# Side-chain swaps in a minibinder for a DUF5069 protein

How can a helix cover exposed greasy side chains while also satisfying the charges and backbone groups around them? That is the problem posed by this site on a bacterial DUF5069 domain-containing protein, where tryptophan, isoleucine and phenylalanine lie among acidic residues and loops.

Target sequence: MRSGLRREPETKGKPMSTPSQKLTAPNLTQGPPRSPRVRLGGYAMLPRILDKARASLAGQAGDYKFGNPMDRQFFAFTGIAQEALLEQVKSGASDWDILLWVNAQANPRRLPHEIRSWSAWLETMPIGDAEDIEWFAAQVKRLNPARTDLHTIMDYLDADDHASFGGQA

Starting minibinder, 82 residues: SLEEEYRKALSSVEKIFEKYLDPIVEAILDPIFEAAGLGGSEDELVLRSRELLKMHITNAFKRVEFLILYTIVKEYAKLKEQ

The two are predicted to dock like this:
Amino acid sequence: MRSGLRREPETKGKPMSTPSQKLTAPNLTQGPPRSPRVRLGGYAMLPRILDKARASLAGQAGDYKFGNPMDRQFFAFTGIAQEALLEQVKSGASDWDILLWVNAQANPRRLPHEIRSWSAWLETMPIGDAEDIEWFAAQVKRLNPARTDLHTIMDYLDADDHASFGGQA
Amino acid sequence: SLEEEYRKALSSVEKIFEKYLDPIVEAILDPIFEAAGLGGSEDELVLRSRELLKMHITNAFKRVEFLILYTIVKEYAKLKEQ
């Protein structure tokens, strides 16, 4: 007969009391949100949107706006109301729990390959329209006049985030 | 002004692009869907696939358009200052 030593299941440790409901949020007056290229569940922008939402609720958003034009691309693709996502952030939900909620709420429901394709589309989004050329020329001059490699709005956002907090673009 | 002439030319090109976008997307996707047994323009997944491809083609067009125009206007202004 085999020795029948069983490890008992780990005894539940002393339960930690749930902290009082305080939002933990990045301080976007001191550093940028996550890059628009960072993905959560295949969604580009979503980690950045959550950083801005959390910072906005904590009064720490600085010059960043939750619900800017890039954020609205995510809301249009998922069919989720911006205010509904904000309520999930208010509850203290983690990135992963918010993703699970996004997947459940999306209308229409999005397949994994559609999410990947949409994220790739967003990464190739142009800096702007023809009316934005003088504005963009001024941004390149401010950031670094030698930069000829900023081709998409995400390229610009990454360079601007870096420069806004002491970086050399 | 030169910038006004460039913007007029862009408007003309954009009209051509808009006219032909749907036929191009259909020419790419419809044979694939037919071969997969998904023929019929009313299938929801077919319609969503067409929209995603239209979005990608539109981005590619507008990104190149912006970069070419930016380069031309910037370089022309530089030459004019010389």
């Amino acid at each position: 007969m085999r020795s029948g030593l069983r490890r008992e299941p780990e005894t539940k440790g002393k339960p930690m009391s749930t902290p009082s409901q305080k939002l933990t949020a990045p301080n976007l007056t001191q550093g940028p949100p996550r890059s628009p290229r960072v993905r959560l569940g295949g969604y580009a922008m979503l980690p950045r949107i959550l950083d801005k939402a959390r910072a906005s609720l904590a009064g720490q958003a600085g010059d960043y706006k939750f619900g800017n034009p890039m954020d609205r691309q995510f809301f249009a693709f998922t069919g989720i109301a911006q205010e509904a996502l904000l309520e999930q952030v208010k509850s203290g939900a983690s990135d992963w729990d918010i993703l699970l909620w996004v997947n459940a709420q999306a209308n229409p429901r999005r397949l994994p390959h559609e999410i990947r394709s949409w994220s790739a589309w967003l990464e190739t989004m142009p800096i702007g329209d023809a009316e934005d050329i003088e504005w963009f020329a001024a941004q390149v001059k401010r950031l670094n006049p030698a930069r000829t490699d900023l081709h998409t709005i995400m390229d610009y956002l990454d360079a601007d985030d870096h420069a806004s907090f002491g970086g050399q673009a | 002004s030169l910038e006004e002439e460039y913007r007029k030319a862009l408007s003309s090109v954009e009209k051509i692009f808009e006219k032909y976008l749907d036929p191009i997307v259909e020419a790419i996707l419809d044979p694939i869907f037919e071969a997969a047994g998904l023929g019929g323009s009313e299938d929801e997944l077919v319609l969503r696939s067409r929209e995603l491809l239209k979005m990608h083609i539109t981005n590619a067009f507008k990104r190149v358009e912006f970069l070419i125009l930016y380069t031309i206007v910037k370089e022309y202004a530089k030459l004019k200052e010389q």

All structures and binding outcomes here are computed predictions, not experimental findings. Each variant is made from the current lead, initially the starting design, and ranked against it. Residues belong to the binder unless marked as the target's.

## R63Q/F66L

On helix 2, R63 grazes the target near T124, while F66 lies against the target's I127–D129 loop, D132, I133 and F136. What happens when both side chains shrink?

Result: The variant ranks far worse and is dropped. Its binding position cannot be modelled reliably, so contacts cannot show which swap is responsible.

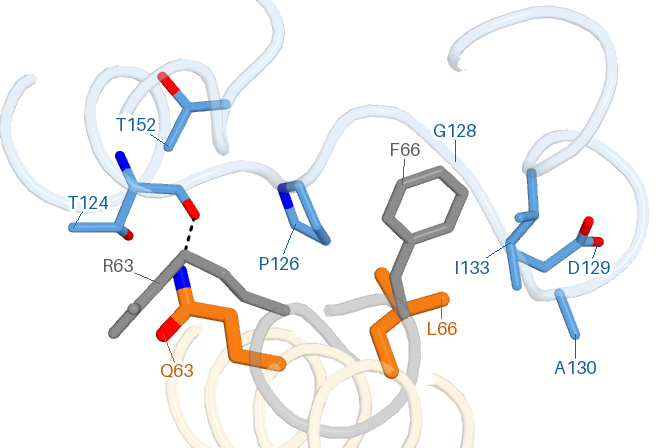
R63Q/F66L near target T124, P126 and I133, with old side chains gray, new ones orange and target residues blue. The close-ups each come from a single predicted structure, whose polar contacts are dashed; the text goes by what most predictions agree on, which may be fewer bonds.

## L52M

L52, on helix 2, rests against target E114. How does the longer, unbranched methionine fare?

Result: It ranks better and becomes the current lead. M52 lies against target S117 and W118, probably because its flexible chain can reach the tryptophan ring.

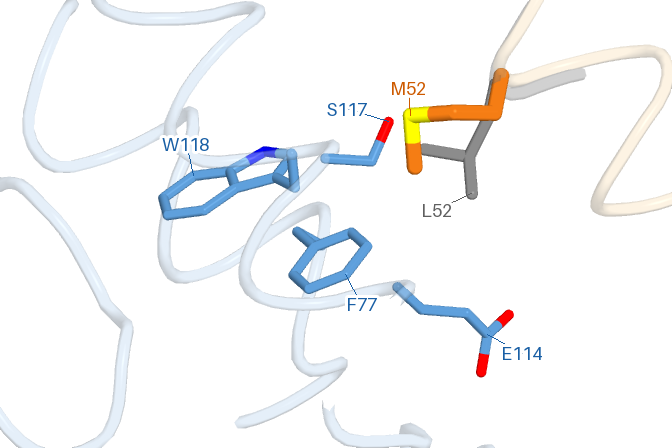
L52M beside target E114, S117 and W118.

## M52I/K62V

M52 touches target S117 and W118, and K62, further along helix 2, meets target P126. What if both become beta-branched, forking next to the backbone?

Result: The pair ranks far worse. I52 contacts target E114 instead, V62 has no lasting contact, and the binder shifts, losing hydrogen bonds from M55 and H56. Short, forked side chains may suit this helix poorly, though neither swap is tested alone.

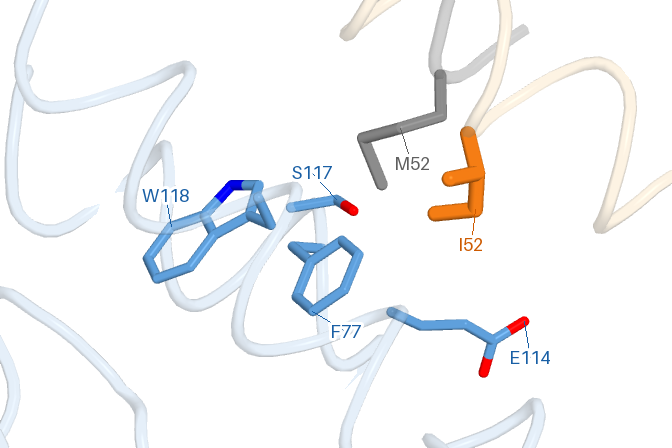
M52I among target F77, E114, S117 and W118.

## F66M

F66 spans the target's I127–D129 loop and the helix carrying I133 and F136. What does replacing its ring with a flexible chain do?

Result: This swap ranks worse. M66 retains only target D129 and I133, although K62 gains a salt bridge to that aspartate. The broad ring seems to cover this patch more fully.

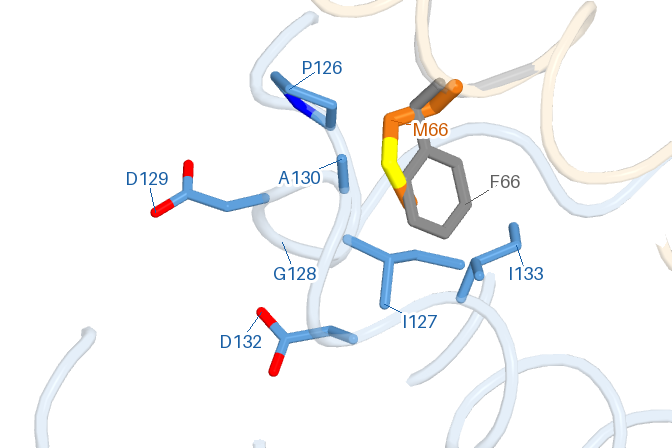
F66M near target I127, D129 and I133.

## M55T/K74R

On helix 2, M55 leans on target W121 and shares a backbone hydrogen bond with it, while K74 brushes target T148. How do threonine and arginine compare?

Result: Together they rank far worse. T55 keeps the same contacts and R74 hydrogen-bonds to the backbone of target P145, but M52 leaves target W118. These changes hardly explain so large a drop.

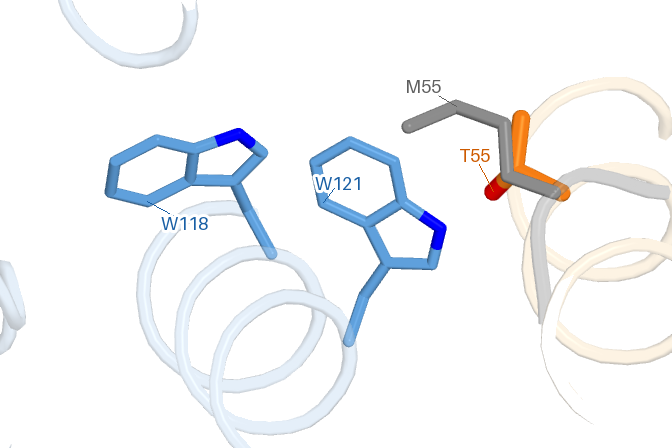
M55T beside target W118 and W121.

## L69Y

L69, on helix 2, sits against target A130 and I133. What comes of a larger side chain with a hydroxyl?

Result: Tyrosine ranks worse. It still touches target I133 and adds a hydrogen bond to target E134, but F66 loses target G128 and D129, and R63 loses its bond to target T124. The added bulk may disturb nearby packing.

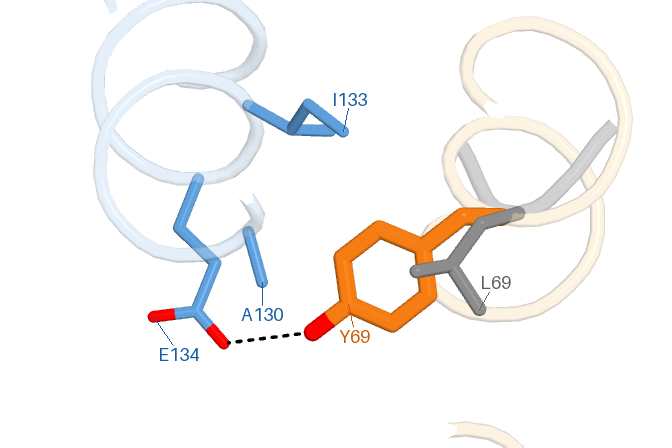
L69Y next to target A130, I133 and E134.

## F66L/L69Y

F66 and L69 share target I133, with F66 also covering the adjacent loop and target F136. What if the aromatic ring moves from position 66 to 69?

Result: The exchange ranks worse. Both new residues touch target I133, and L66 meets target P126, but neither reaches target F136. A ring at 69 apparently cannot stand in for one at 66.

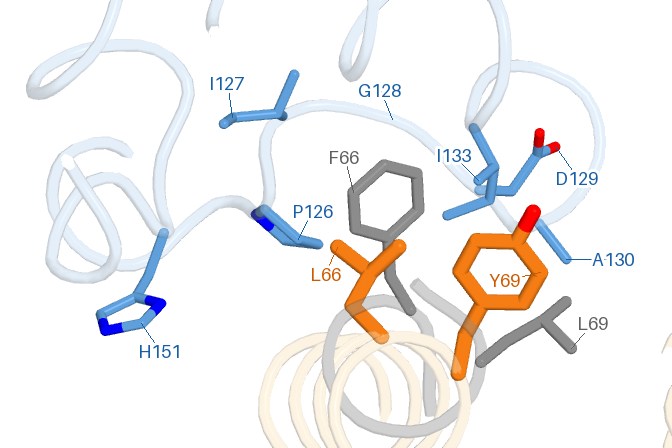
F66L/L69Y near target P126, A130 and I133.

## I57L

I57 is on helix 2 and makes no persistent contact with the target. Does its isomer leucine change anything?

Result: The variant ranks about the same, so I57 stays. Leucine also finds no target partner, which probably explains the indifference.

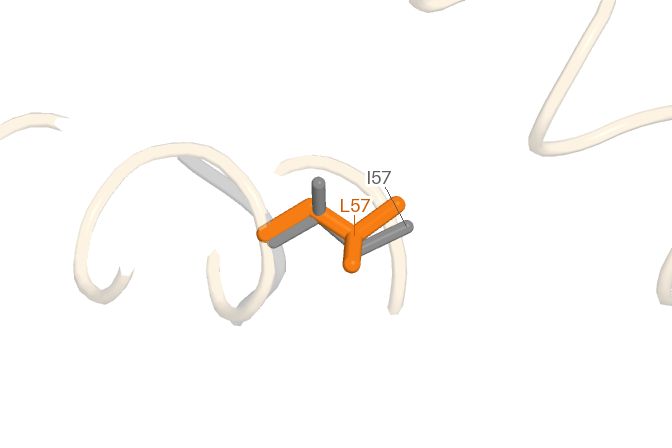
I57L, with no target residue near enough to draw.

## N59W/F66I

N59, on helix 2, hydrogen-bonds to target W121 and T124, while F66 covers the patch around target I133. What follows when one grows and the other shrinks?

Result: The variant ranks roughly level with the current lead and is not adopted. W59 keeps a bond to the backbone of target W121 and spreads over target M125 and P126, while I66 touches only target P126 and I127. New packing at 59 may offset losses at 66.

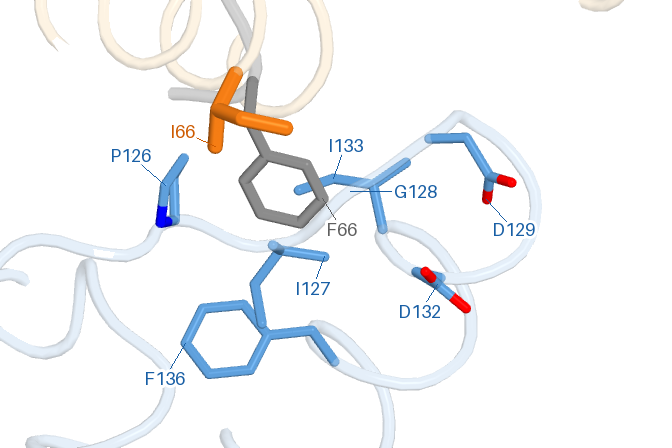
F66I near target P126, I127, I133 and F136.

## R48M/M55I

R48, on helix 2, forms a salt bridge with target E114 and lies against target P108, near the target's positive R110. M55 meets target W121. How do methionine at 48 and isoleucine at 55 perform?

Result: They rank worse. M48 only skims target E114, and I55 still touches target W121 but without the backbone hydrogen bond. Losing the charge pair is a plausible cause, although either swap could contribute.

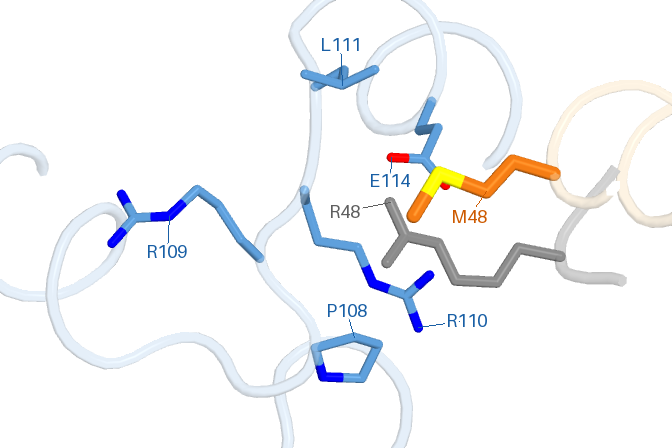
R48M beside target P108, R110 and E114.

## M52F/R63N

In the current lead, M52 contacts target S117 and W118, while R63 bonds to the backbone of target T124 and touches target P126. What do a ring and a short amide bring?

Result: This variant ranks better, and both swaps are carried forward. F52 adds target F77 and E114 to methionine's contacts, and N63 keeps those of arginine. Wider packing or a less mobile hydrogen-bonding side chain could each help.

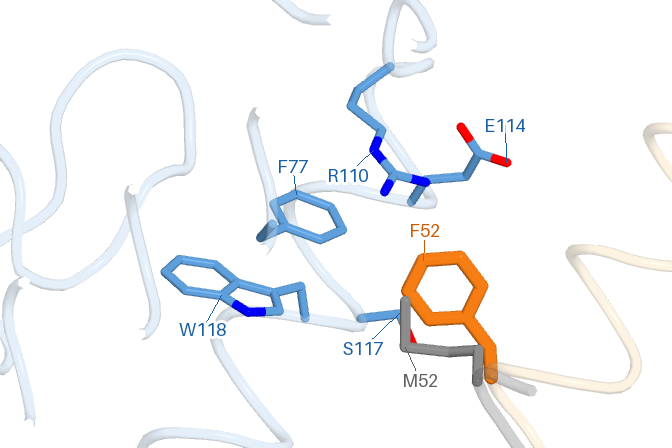
M52F among target F77, E114, S117 and W118.

## N59R/Y70R

N59 bonds to target W121 and T124, and Y70, on the same helix, covers target I133, F136 and A137. What if both become arginine?

Result: The double swap ranks far worse. R59 keeps bonds to both partners, but R70 leaves the hydrophobic patch to hydrogen-bond with target L150 and H151. Uncovering that patch is a likely cost, though the swaps are not separated.

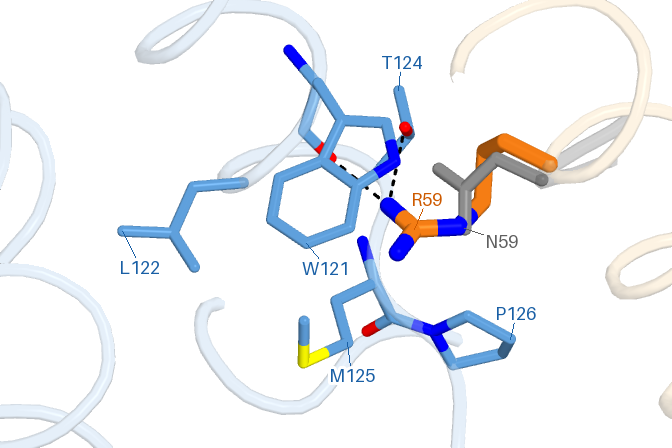
N59R near target W121, T124, M125 and P126.

## F66L

F66 now nestles among target P126, I127, I133, F136 and H151. How does leucine do as the only change?

Result: On its own, it ranks worse. L66 loses target F136 and H151, and bonds from E14 and R48 to the target backbone disappear. Hydrophobicity without the ring's reach appears insufficient.

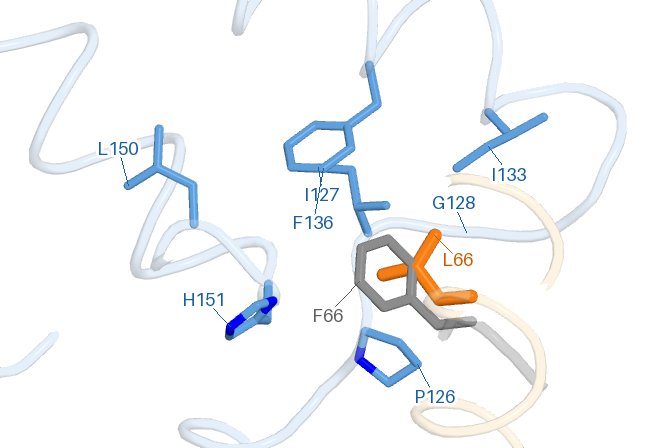
F66L among target P126, I133, F136 and H151.

## R48I/F66L

R48 pairs with target E114 and bonds to the backbone of target R109, while F66 fills the patch around target I133 and F136. What is the effect of smaller aliphatic residues at both?

Result: The combination ranks far worse. I48 touches target E114 without either polar interaction, and L66 holds only target I127 and I133. Since F66L alone costs less, removing the arginine probably adds to the damage.

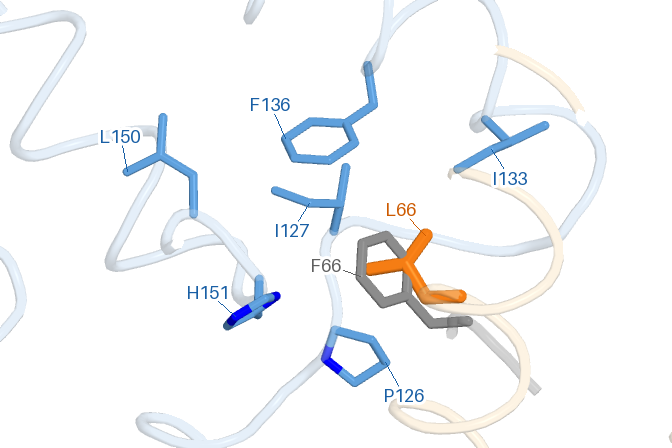
F66L near target I127, I133 and F136.

## S49D/F52L

S49, on helix 2, has no stable target partner, and F52 contacts target F77, E114, S117 and W118. What happens with an acid at 49 and the original leucine at 52?

Result: The pair ranks better and becomes the current lead. D49 hydrogen-bonds to target H113, despite lying near the target's negative E114, and L52 gives up only target F77. V73 also gains contact with target I133 and E134. The new bond may help, but neither swap can be credited alone.

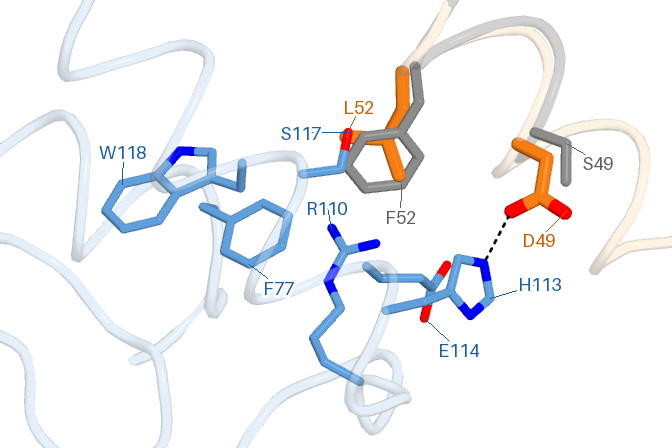
S49D/F52L near target F77, H113, E114 and W118.

## M55L

M55 still rests on target W121, with its backbone hydrogen bond in place. How does leucine compare?

Result: The ranking is essentially unchanged, and M55 is retained. L55 makes the same contacts, suggesting that the tryptophan accepts either nonpolar neighbour.

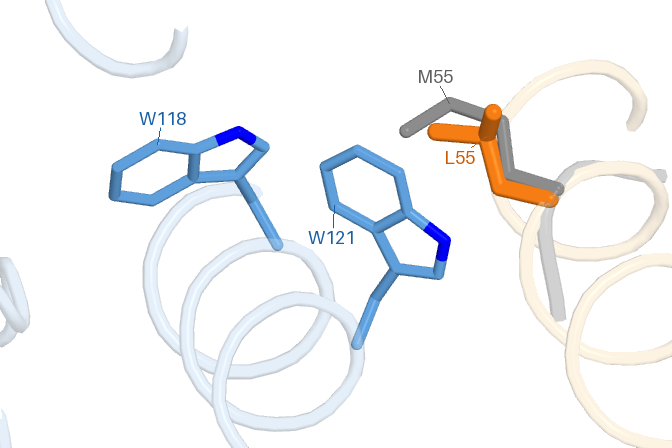
M55L beside target W118 and W121.

## D49N

D49 bonds to target H113 close to the like charge of target E114. What does a neutral amide do here?

Result: It ranks about the same, so D49 remains. N49 keeps the histidine bond and removes the like-charge pairing, while L52 loses target W118. Hydrogen bonding seems to matter more than charge at 49.

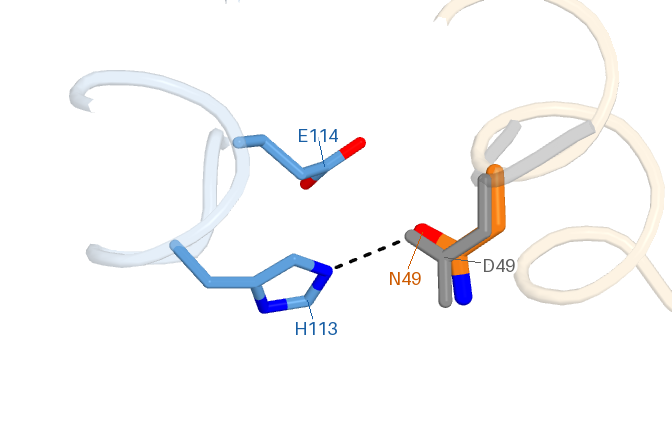
D49N next to target H113 and E114.

## E14L/R48Y

E14, on helix 1, touches target A130 and bonds to its backbone. R48 engages target P108, R109 and E114. What if both lose their charge?

Result: The variant ranks far worse and is set aside. L14 still touches target A130, and Y48 lies against target P108 and E114, but the hydrogen bonds and salt bridge are gone. Packing alone appears unable to replace them.

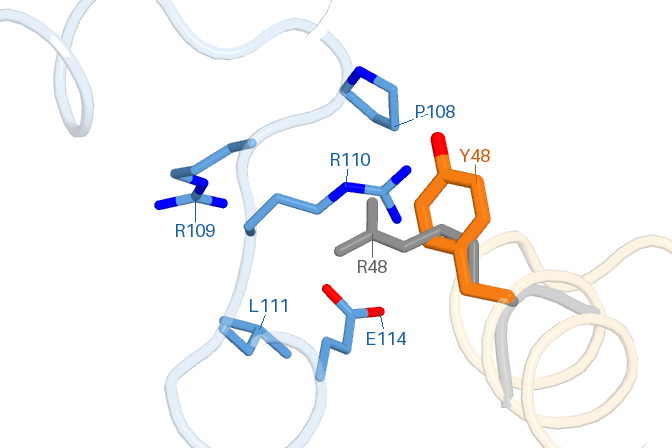
R48Y beside target P108, R109 and E114.

## The overall best: S49D/R63N

Final sequence: SLEEEYRKALSSVEKIFEKYLDPIVEAILDPIFEAAGLGGSEDELVLRDRELLKMHITNAFKNVEFLILYTIVKEYAKLKEQ

This design ranks far better than the start, and its interface is predicted with confidence. It differs only by S49D/R63N, because position 52 passes through methionine and phenylalanine before returning to leucine.

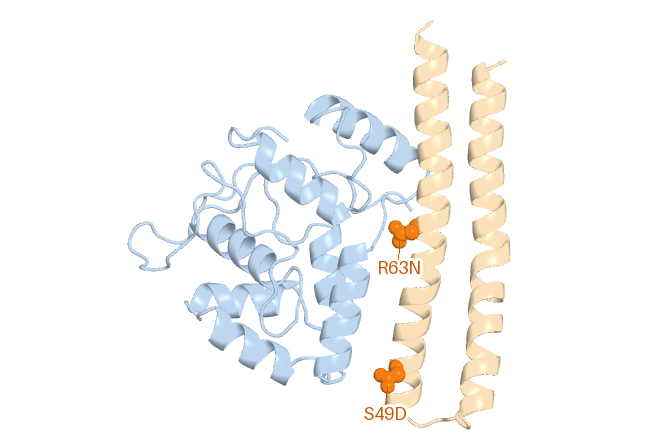
The final complex, with the target pale blue, the binder pale orange and the S49D/R63N side chains as orange spheres.

## What does this target want from a binder?

The predictions favor an interface carried by helix 2, with aromatic packing at one end and polar anchors toward the other. F66 and Y70 cover the patch around target I133 and F136, supported by L69 and V73. At the opposite end, arginine at 48 pairs with target E114, and aspartate or asparagine at 49 bonds to target H113.

Between them, the models favor a nonpolar residue at 52 that reaches target S117 and W118, and methionine or leucine at 55 against target W121. H56, N59 and N63 supply hydrogen bonds along target S117, W121 and T124, although H56 is never varied. Helix 1 adds Y6 and R7 at target E134, and L10 and E14 at target A130.

The predictions disfavor leucine or methionine at 66 and tyrosine at 69. From paired swaps only, they also argue against uncharged residues at 48, beta-branched ones at 52 or 55, and arginine at 70. An extra hydrogen bond is not expected to improve binding when it comes at the expense of hydrophobic packing.